The target was a bacterial SiaC family regulatory phosphoprotein domain-containing protein.

Target sequence: MIMQQVEIEATYRSPHVIFNLEDNKFSFEGNSILVNVDEFYDPLLNWMDEYVKRKSKGEVEIVFDIEYTNLASAKRLVFFLYRLKELQDKGVAVKVYWRYYSNDSDAYEMGQDFAQMLELPIQFLQYEKLKKREIWSD

Starting minibinder sequence: NPADEGLPPAEKRENLRQRMVGFEARLLAALVVIKGNLAAAIKEYKEAEGDGEKQKAAKLMIIANTLLIRILRRQLRQFRQDMAELARQQ

Here is the predicted structure of the unmutated complex.
């Protein structure tokens, strides 16, 4: 079975998602204030379950840059991040980055909650409102 | 709030006040539900001893509900601080 790469365009209520299998660089960017959280996240969780089964070595980088997150989305993000912890437990080098706007203490504290509760090392990257850079640049 | 556009100032203030009371009530109701879900997950985790898959699922629910409680408590604390500050300014 051949896995497909993922790219989902952002909407007002859902993030831009990239799972790039060529370079193992993943990202979530935007907002996650969905009503139908299961419809959006279930395919991503299933995809990640397969990725965890197949990935036995090397590394993966993932960036989270989410401004607004409702509670239902936060629960789904716990499920996703737990799969990253499973990768780490298998010996894959998992690099997790949490980008947040300098005045957004809610985003910062949520990222800290995730890191603490999942015992997953997360690197926090603060940005200023006028200097936000693309997550993945050429 | 767009629903308040064109309303008299006193009516805008009353609508805001009612929304604030409703917000706290919703936070408290959510906490009750999520604390119950946490207790259920803890019970399931204890009952699943010897079944690795069931234990893993229950552990994940414990983590998720614990995180949600932390988020809600932080939101409630901030809301109550904001309300106390507004009361001191009057």
């Amino acid at each position: 079975m051949i896995m497909q790469q993922v790219e989902i365009e952002a909407t007002y209520r859902s993030p831009h998602v990239i799972f790039n299998l060529e370079d193992n660089k993943f990202s979530f960017e935007g907002n996650s204030i969905l009503v139908n959280v299961d419809e959006f996240y279930d395919p991503l969780l299933n995809w990640m379950d397969e990725y965890v089964k197949r990935k036995s070595k090397g590394e993966v980088e993932i960036v989270f840059d989410i401004e607004y997150t409702n509670l239902a989305s936060a629960k789904r993000l716990v499920f996703f991040l737990y799969r990253l912890k499973e990768l780490q437990d298998k010996g894959v080098a998992v690099k997790v980055y949490w980008r947040y706007y300098s005045n957004d203490s809610d985003a910062y504290e949520m990222g800290q909650d995730f890191a603490q509760m999942l015992e997953l090392p997360i690197q926090f990257l603060q940005y200023e409102k006028l200097k936000k850079r693309e997550i993945w640049s050429d | 709030n767009p629903a308040d556009e064109g309303l008299p100032p006193a009516e805008k203030r009353e609508n805001l006040r009612q929304r604030m009371v409703g917000f706290e009530a919703r936070l408290l109701a959510a906490l009750v539900v999520i604390k119950g879900n946490l207790a259920a997950a803890i019970k399931e985790y204890k009952e699943a001893e010897g079944d690795g898959e069931k234990q893993k699922a229950a552990k994940l629910m414990i983590i998720a509900n614990t995180l949600l409680i932390r988020i809600l408590r932080r939101q409630l604390r901030q809301f109550r601080q904001d309300m106390a500050e507004l009361a001191r300014q009057q």

All structures and effects on binding described here came from computational prediction, and none was measured in a laboratory.

Round 1 made the binder substitutions L60->F + R70->E + R74->H. L60 had rested on target F79 and Y82, R70 had contacted target D113, Q116 and M117, and R74 had formed salt bridges with target E109 and D113. Following these substitutions, the complex showed severely impaired predicted binding. The variant could not be placed reliably on the target. Removing positive charge beside an acidic patch, and adding a negative one, was a plausible cause, although the bulkier F60 may have contributed.

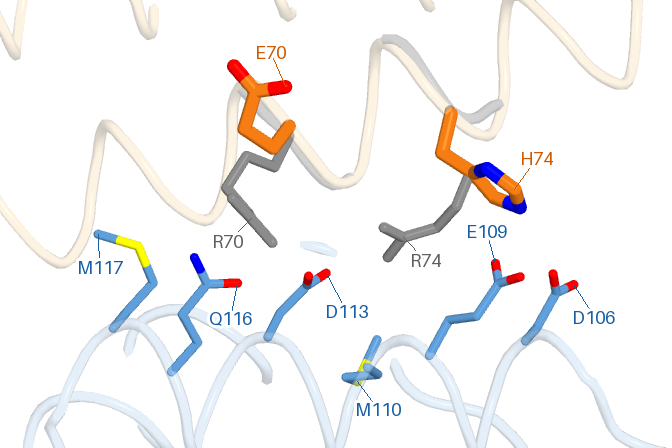
R70->E and R74->H laid onto the parent's pose near target E109, D113, Q116 and M117, with old side chains gray, new ones orange and target residues blue. Only one of the repeated predictions is pictured each time, with dashes for its possible hydrogen bonds; a bond that most other predictions lack is treated as absent in the text.

Round 2 tried Q75->R on the starting sequence, where the glutamine had no consistent target contact. The predicted outcome was a more stable complex. R75 formed a salt bridge with target D106 and a hydrogen bond to the backbone of target T69, while binder R74 also reached D106 and binder L68 gained target K75. Arginine's length and charge probably engaged an acidic site that glutamine could not. This variant became the parent sequence.

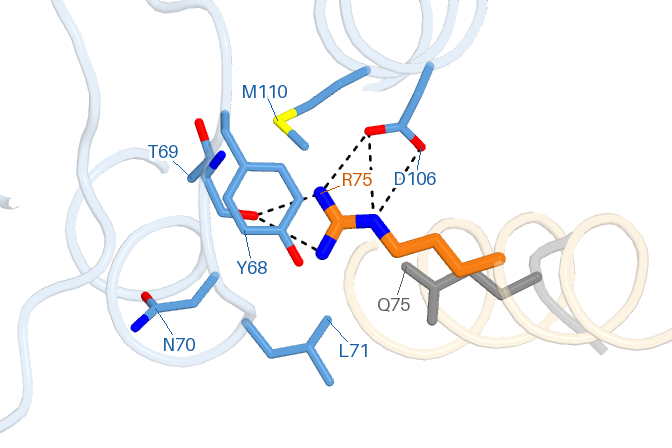
Q75->R beside target Y68, T69 and D106.

Round 3 combined M61->I + I63->F + L68->V. M61 had touched target F79, I63 target M117 and L118, and L68 target L71, A74 and K75. The variant's modelled grip was far looser than the parent's. I61 had no lasting contact, F63 only grazed M117 and V68 lost A74, although binder A64 picked up F79. All the new residues were hydrophobic, which suggested that shape mattered on this surface, but no single substitution could be blamed.

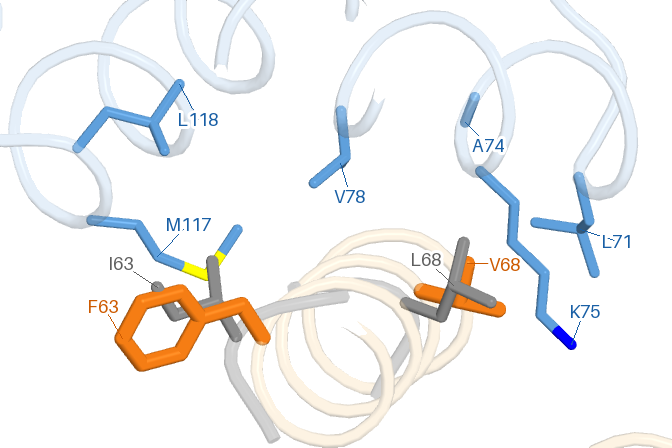
L68->V and I63->F with target L71, A74, K75, M117 and L118.

Round 4 introduced L67->M, replacing a leucine that lay against target V78, D113, F114 and M117. Following the substitution, predicted binding was essentially unchanged, and the parent sequence was kept. Methionine met the same residues, so its flexible chain seemed to fill the site about as well as leucine.

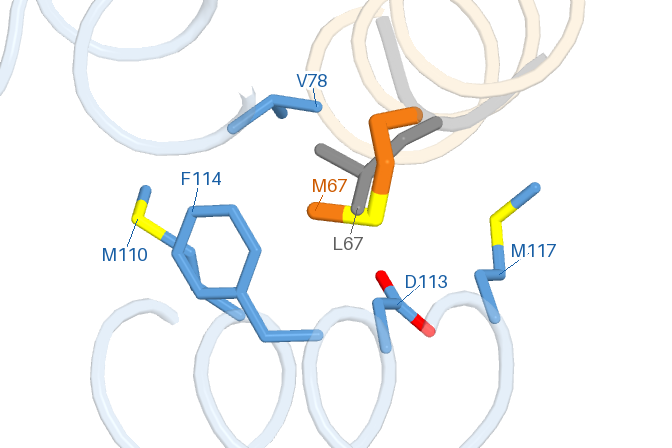
L67->M among target V78, D113, F114 and M117.

Round 5 tested T66->G + L68->M + L72->A. T66 had leaned on target M117, L68 on target L71, A74 and K75, and L72 on target L71. The computed outcome was a complex about as stable as before, and the set was not kept. G66 hardly reached M117, M68 lost A74 and A72 still touched L71. Binder F23 gained target W136, and binder R75 gained target Y68. Those gains may have offset the losses, or the lost packing may have mattered little.

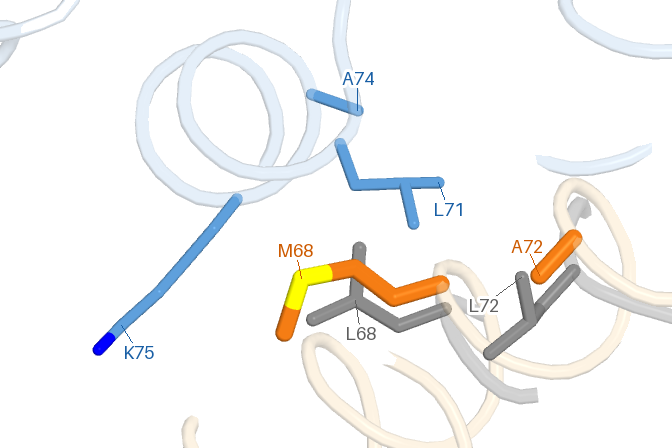
L68->M and L72->A near target L71, A74 and K75.

Round 6 made I71->V, shortening a binder residue that touched target L71 and M110. The variant's predicted grip was neither appreciably tighter nor looser, so isoleucine stayed. Valine retained the same partners, suggesting that isoleucine's extra carbon added little.

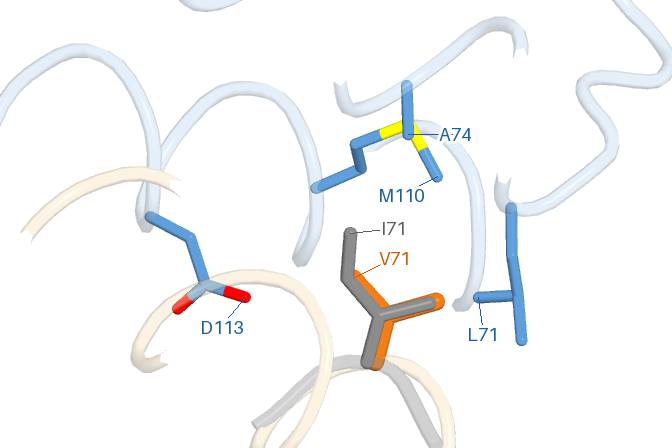
I71->V next to target L71 and M110.

Round 7 combined L60->F + I63->V + R74->V. L60 had sat against target F79 and Y82, and I63 against target M117 and L118, while R74 had paired with target D106 and D113 and touched E109. Following these substitutions, the complex showed greatly impaired predicted binding. No dependable binding arrangement emerged. As in round 1, a ring at binder position 60 accompanied the loss of R74, so possible crowding could not be separated from lost charge pairing or from the smaller V63.

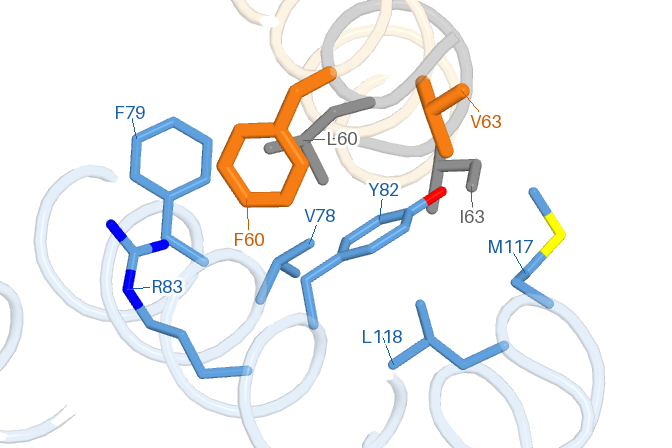
L60->F and I63->V with target F79, Y82, M117 and L118.

Round 8 tried R74->N alone, replacing the arginine that bridged target D106 and D113 and lay along E109. The substitution was predicted to destabilize the complex. N74 made only a hydrogen bond to target E109. A short, neutral amide apparently could not stand in for a long, positive side chain among these carboxylates.

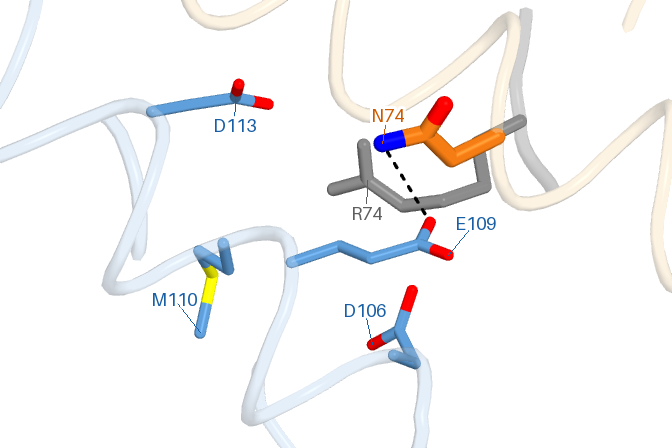
R74->N facing target D106, E109 and D113.

Round 9 introduced L67->I at the leucine surrounded by target V78, D113, F114 and M117. The variant's modelled grip was tighter than before. Isoleucine touched the same residues, and binder R74 lost its salt bridge to target D106, so the contacts did not explain the gain. Branching close to the backbone may have fitted the site better than leucine or methionine did. I67 joined R75 in the parent sequence.

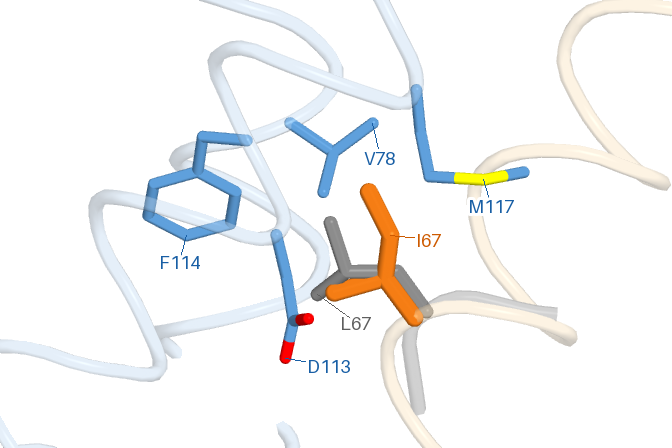
L67->I among target V78, D113, F114 and M117.

Round 10 made D82->M at a binder aspartate with no persistent target contact. Following the substitution, the complex showed about the same predicted binding, and the parent sequence stood. Methionine found no steady partner either. Binder R74 regained target D106 and binder Q78 formed a hydrogen bond to target S105, without evident benefit.

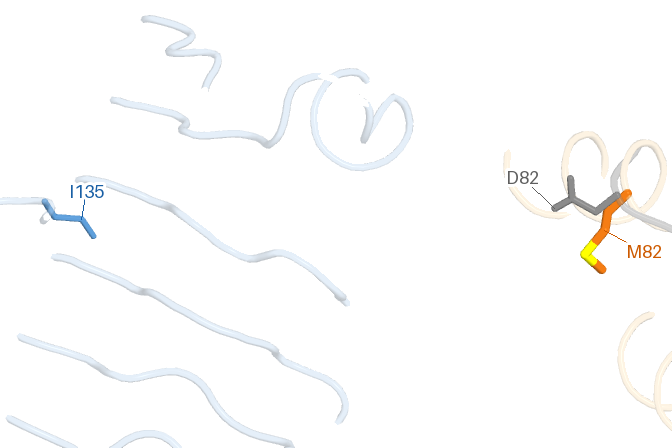
D82->M near target I135.

Round 11 tested K56->Y + I67->V + F79->M. K56 had touched target Y82 and paired with E86, I67 had met target V78, D113, F114 and M117, and binder F79 had rested on target W136. The computed stability of the complex was about the same, and none of these was carried forward. Y56 kept Y82 and traded the E86 salt bridge for a hydrogen bond, V67 lost D113, and M79 left W136. New contacts from binder M61, I63 and R74 to target K75, Y82 and D106, respectively, may have compensated, and valine preserved the branching of isoleucine.

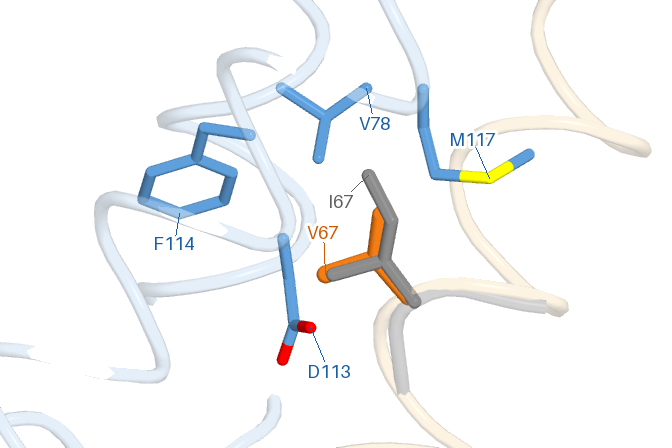
I67->V with target V78, D113, F114 and M117.

Round 12 combined A64->V + L72->A + F79->L. These binder residues had touched target V78, L71 and W136, respectively. The variant's predicted grip was tighter than the parent's. V64 spread across target K75, V78 and F79, while A72 and L79 kept their partners. Binder R75 gained target Y68 and binder Q78 gained target W136, whereas binder I63 lost target L118. Valine may have filled space that alanine left empty, but it was never tested alone. All three substitutions entered the parent sequence.

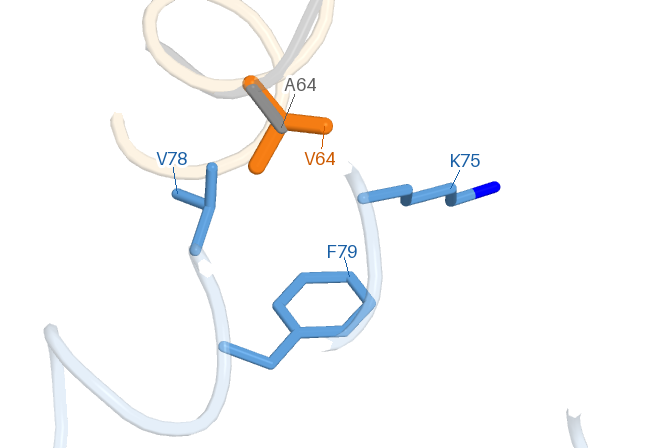
A64->V against target K75, V78 and F79.

Round 13 tried R70->V. The arginine had made a salt bridge with target D113, a hydrogen bond to target Q116 and a packing contact with target M117. Following the substitution, the complex showed impaired predicted binding. V70 only brushed D113, binder I67 lost that residue, and binder M20 and F23 lost target W136. Arginine probably supplied both charge pairing and a long packing surface, and may have helped seat the rest of the binder.

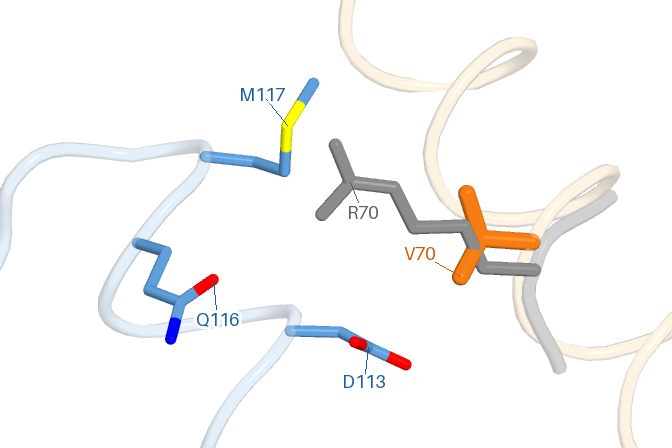
R70->V beside target D113, Q116 and M117.

Round 14 made L79->V at the binder leucine resting on target W136. The substitution was predicted to leave the complex about as stable, and leucine was retained. Valine still reached W136, so a smaller hydrophobic residue seemed sufficient. Binder K56 lost its salt bridge with target E86 at no clear cost.

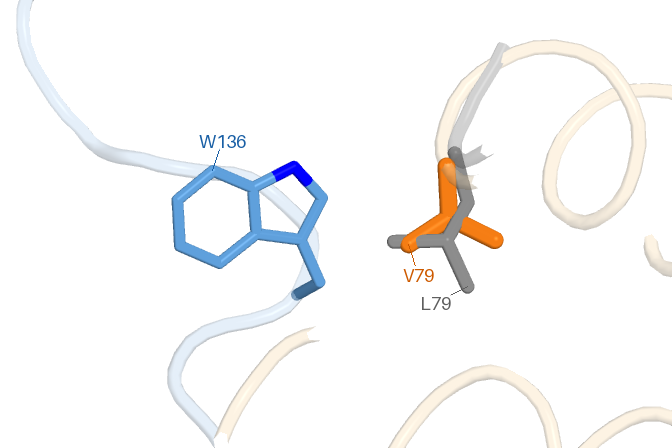
L79->V next to target W136.

Round 15 introduced D82->S. In the current parent sequence, D82 touched target W136 and formed a hydrogen bond to it. The variant's modelled grip was much the same as before, and aspartate stayed. Serine kept the packing without the hydrogen bond, which implied that the bond contributed little.

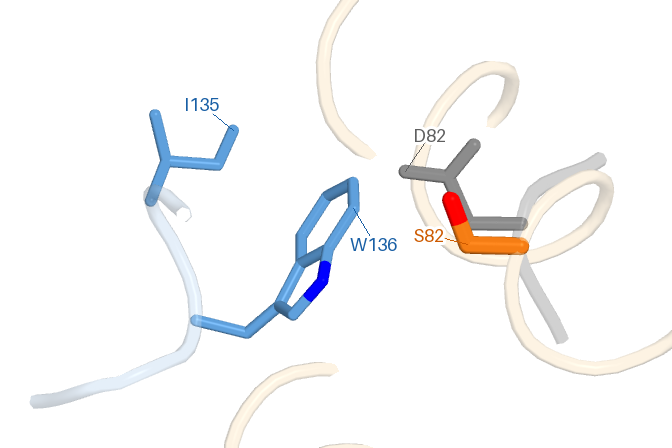
D82->S near target I135 and W136.

Round 16 tested R75->F. The arginine had paired with target D106 and formed hydrogen bonds to target Y68 and the T69 backbone. Following the substitution, predicted binding was impaired. F75 lay instead against target N70, L71 and M110. Binder Q78 and D82 lost their packing on target W136, and binder K56 lost its salt bridge with target E86. Nonpolar contact apparently could not replace the arginine's polar network, consistent with round 2.

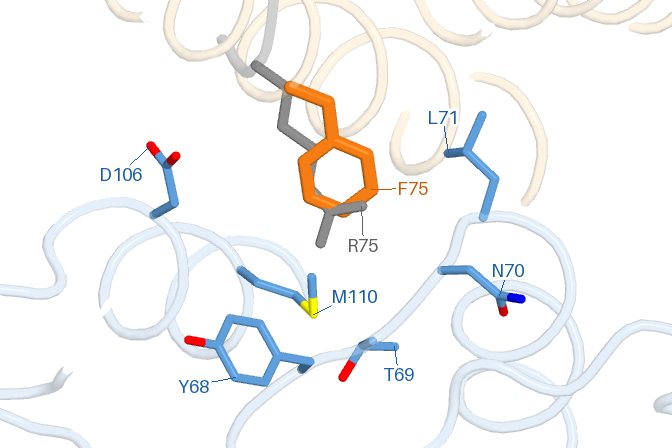
R75->F among target Y68, T69, N70, L71, D106 and M110.

Round 17 combined L60->E + M61->Y + R70->H. L60 had covered target F79 and Y82, M61 had touched target F79, and R70 had engaged target D113, Q116 and M117. The computed outcome was a strongly destabilized complex. The binder sat differently, with E60 paired to target K75, Y61 lacking a steady partner and H70 against target D106 and M110. Putting a charge on an aromatic patch while removing R70 probably disfavored the earlier arrangement, though the individual effects were not resolved.

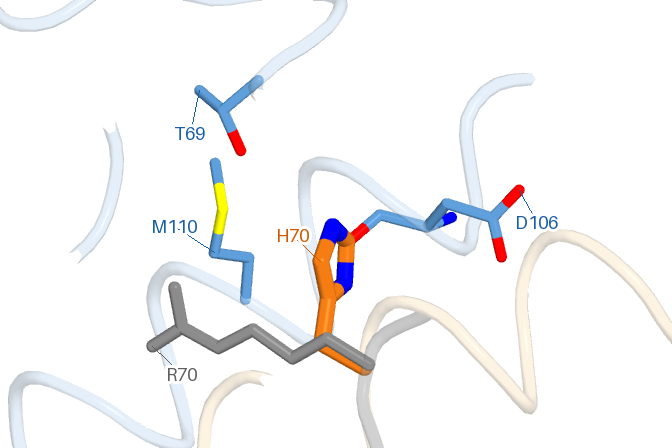
R70->H near target T69, D106 and M110, with the parent binder laid onto the variant's pose.

Round 18 made N1->H in the binder's terminal loop, where asparagine had only skimmed target E134 and S137. The variant's predicted grip was no tighter or looser to any clear degree, and the parent sequence was kept. H1 made a backbone hydrogen bond to E134 and leaned on S137. Such contacts between chain ends were perhaps too mobile to add much.

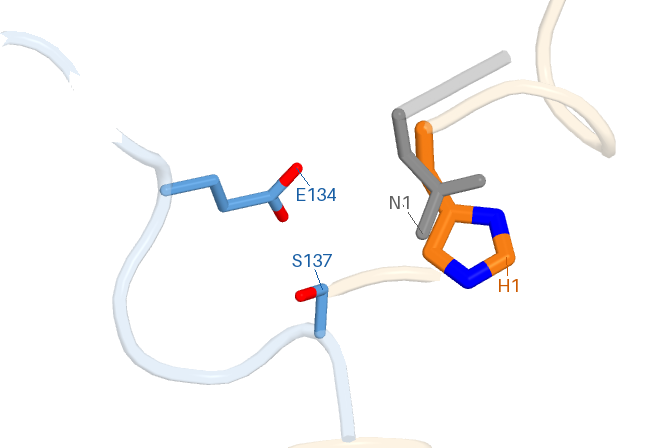
N1->H beside target E134 and S137.

The best design overall was the parent sequence from round 12, carrying A64->V + L67->I + L72->A + Q75->R + F79->L. Its predicted binding was far better than that of the start, and its interface was modelled with confidence.

Final sequence: NPADEGLPPAEKRENLRQRMVGFEARLLAALVVIKGNLAAAIKEYKEAEGDGEKQKAAKLMIIVNTILIRIARRRLRQLRQDMAELARQQ

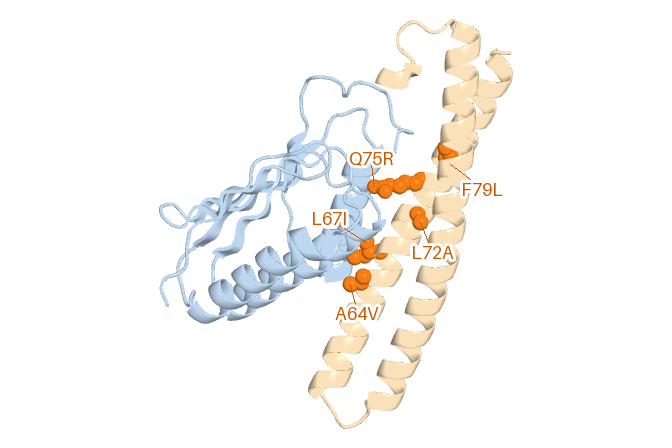
The whole final complex, with the target pale blue, the binder pale orange and side chains that differ from the start as orange spheres.

Overall, the predictions favored a binder whose second helix combined fitted hydrophobic packing with arginines. The target surface around L71, V78, F79, Y82, F114 and M117 was covered by binder L60, M61, I63, V64, I67, L68 and I71. At binder position 67, isoleucine was preferred to leucine, which methionine only matched, and valine at 64 belonged to a favorable combination. Binder R70 and R74 paired with target D113, while binder R75 reached target D106, Y68 and T69. Replacing any one of these arginines with the neutral residue tried weakened predicted binding.

Binder M20, F23, Q78, L79 and D82 gathered around target W136, where positions 79 and 82 tolerated smaller side chains, as did binder positions 71 and 72 elsewhere. The predictions argued most directly against giving up the arginines. On the less certain evidence of combined substitutions, they also disfavored an aromatic or acidic residue at binder position 60 and the joint reshaping of positions 61, 63 and 68.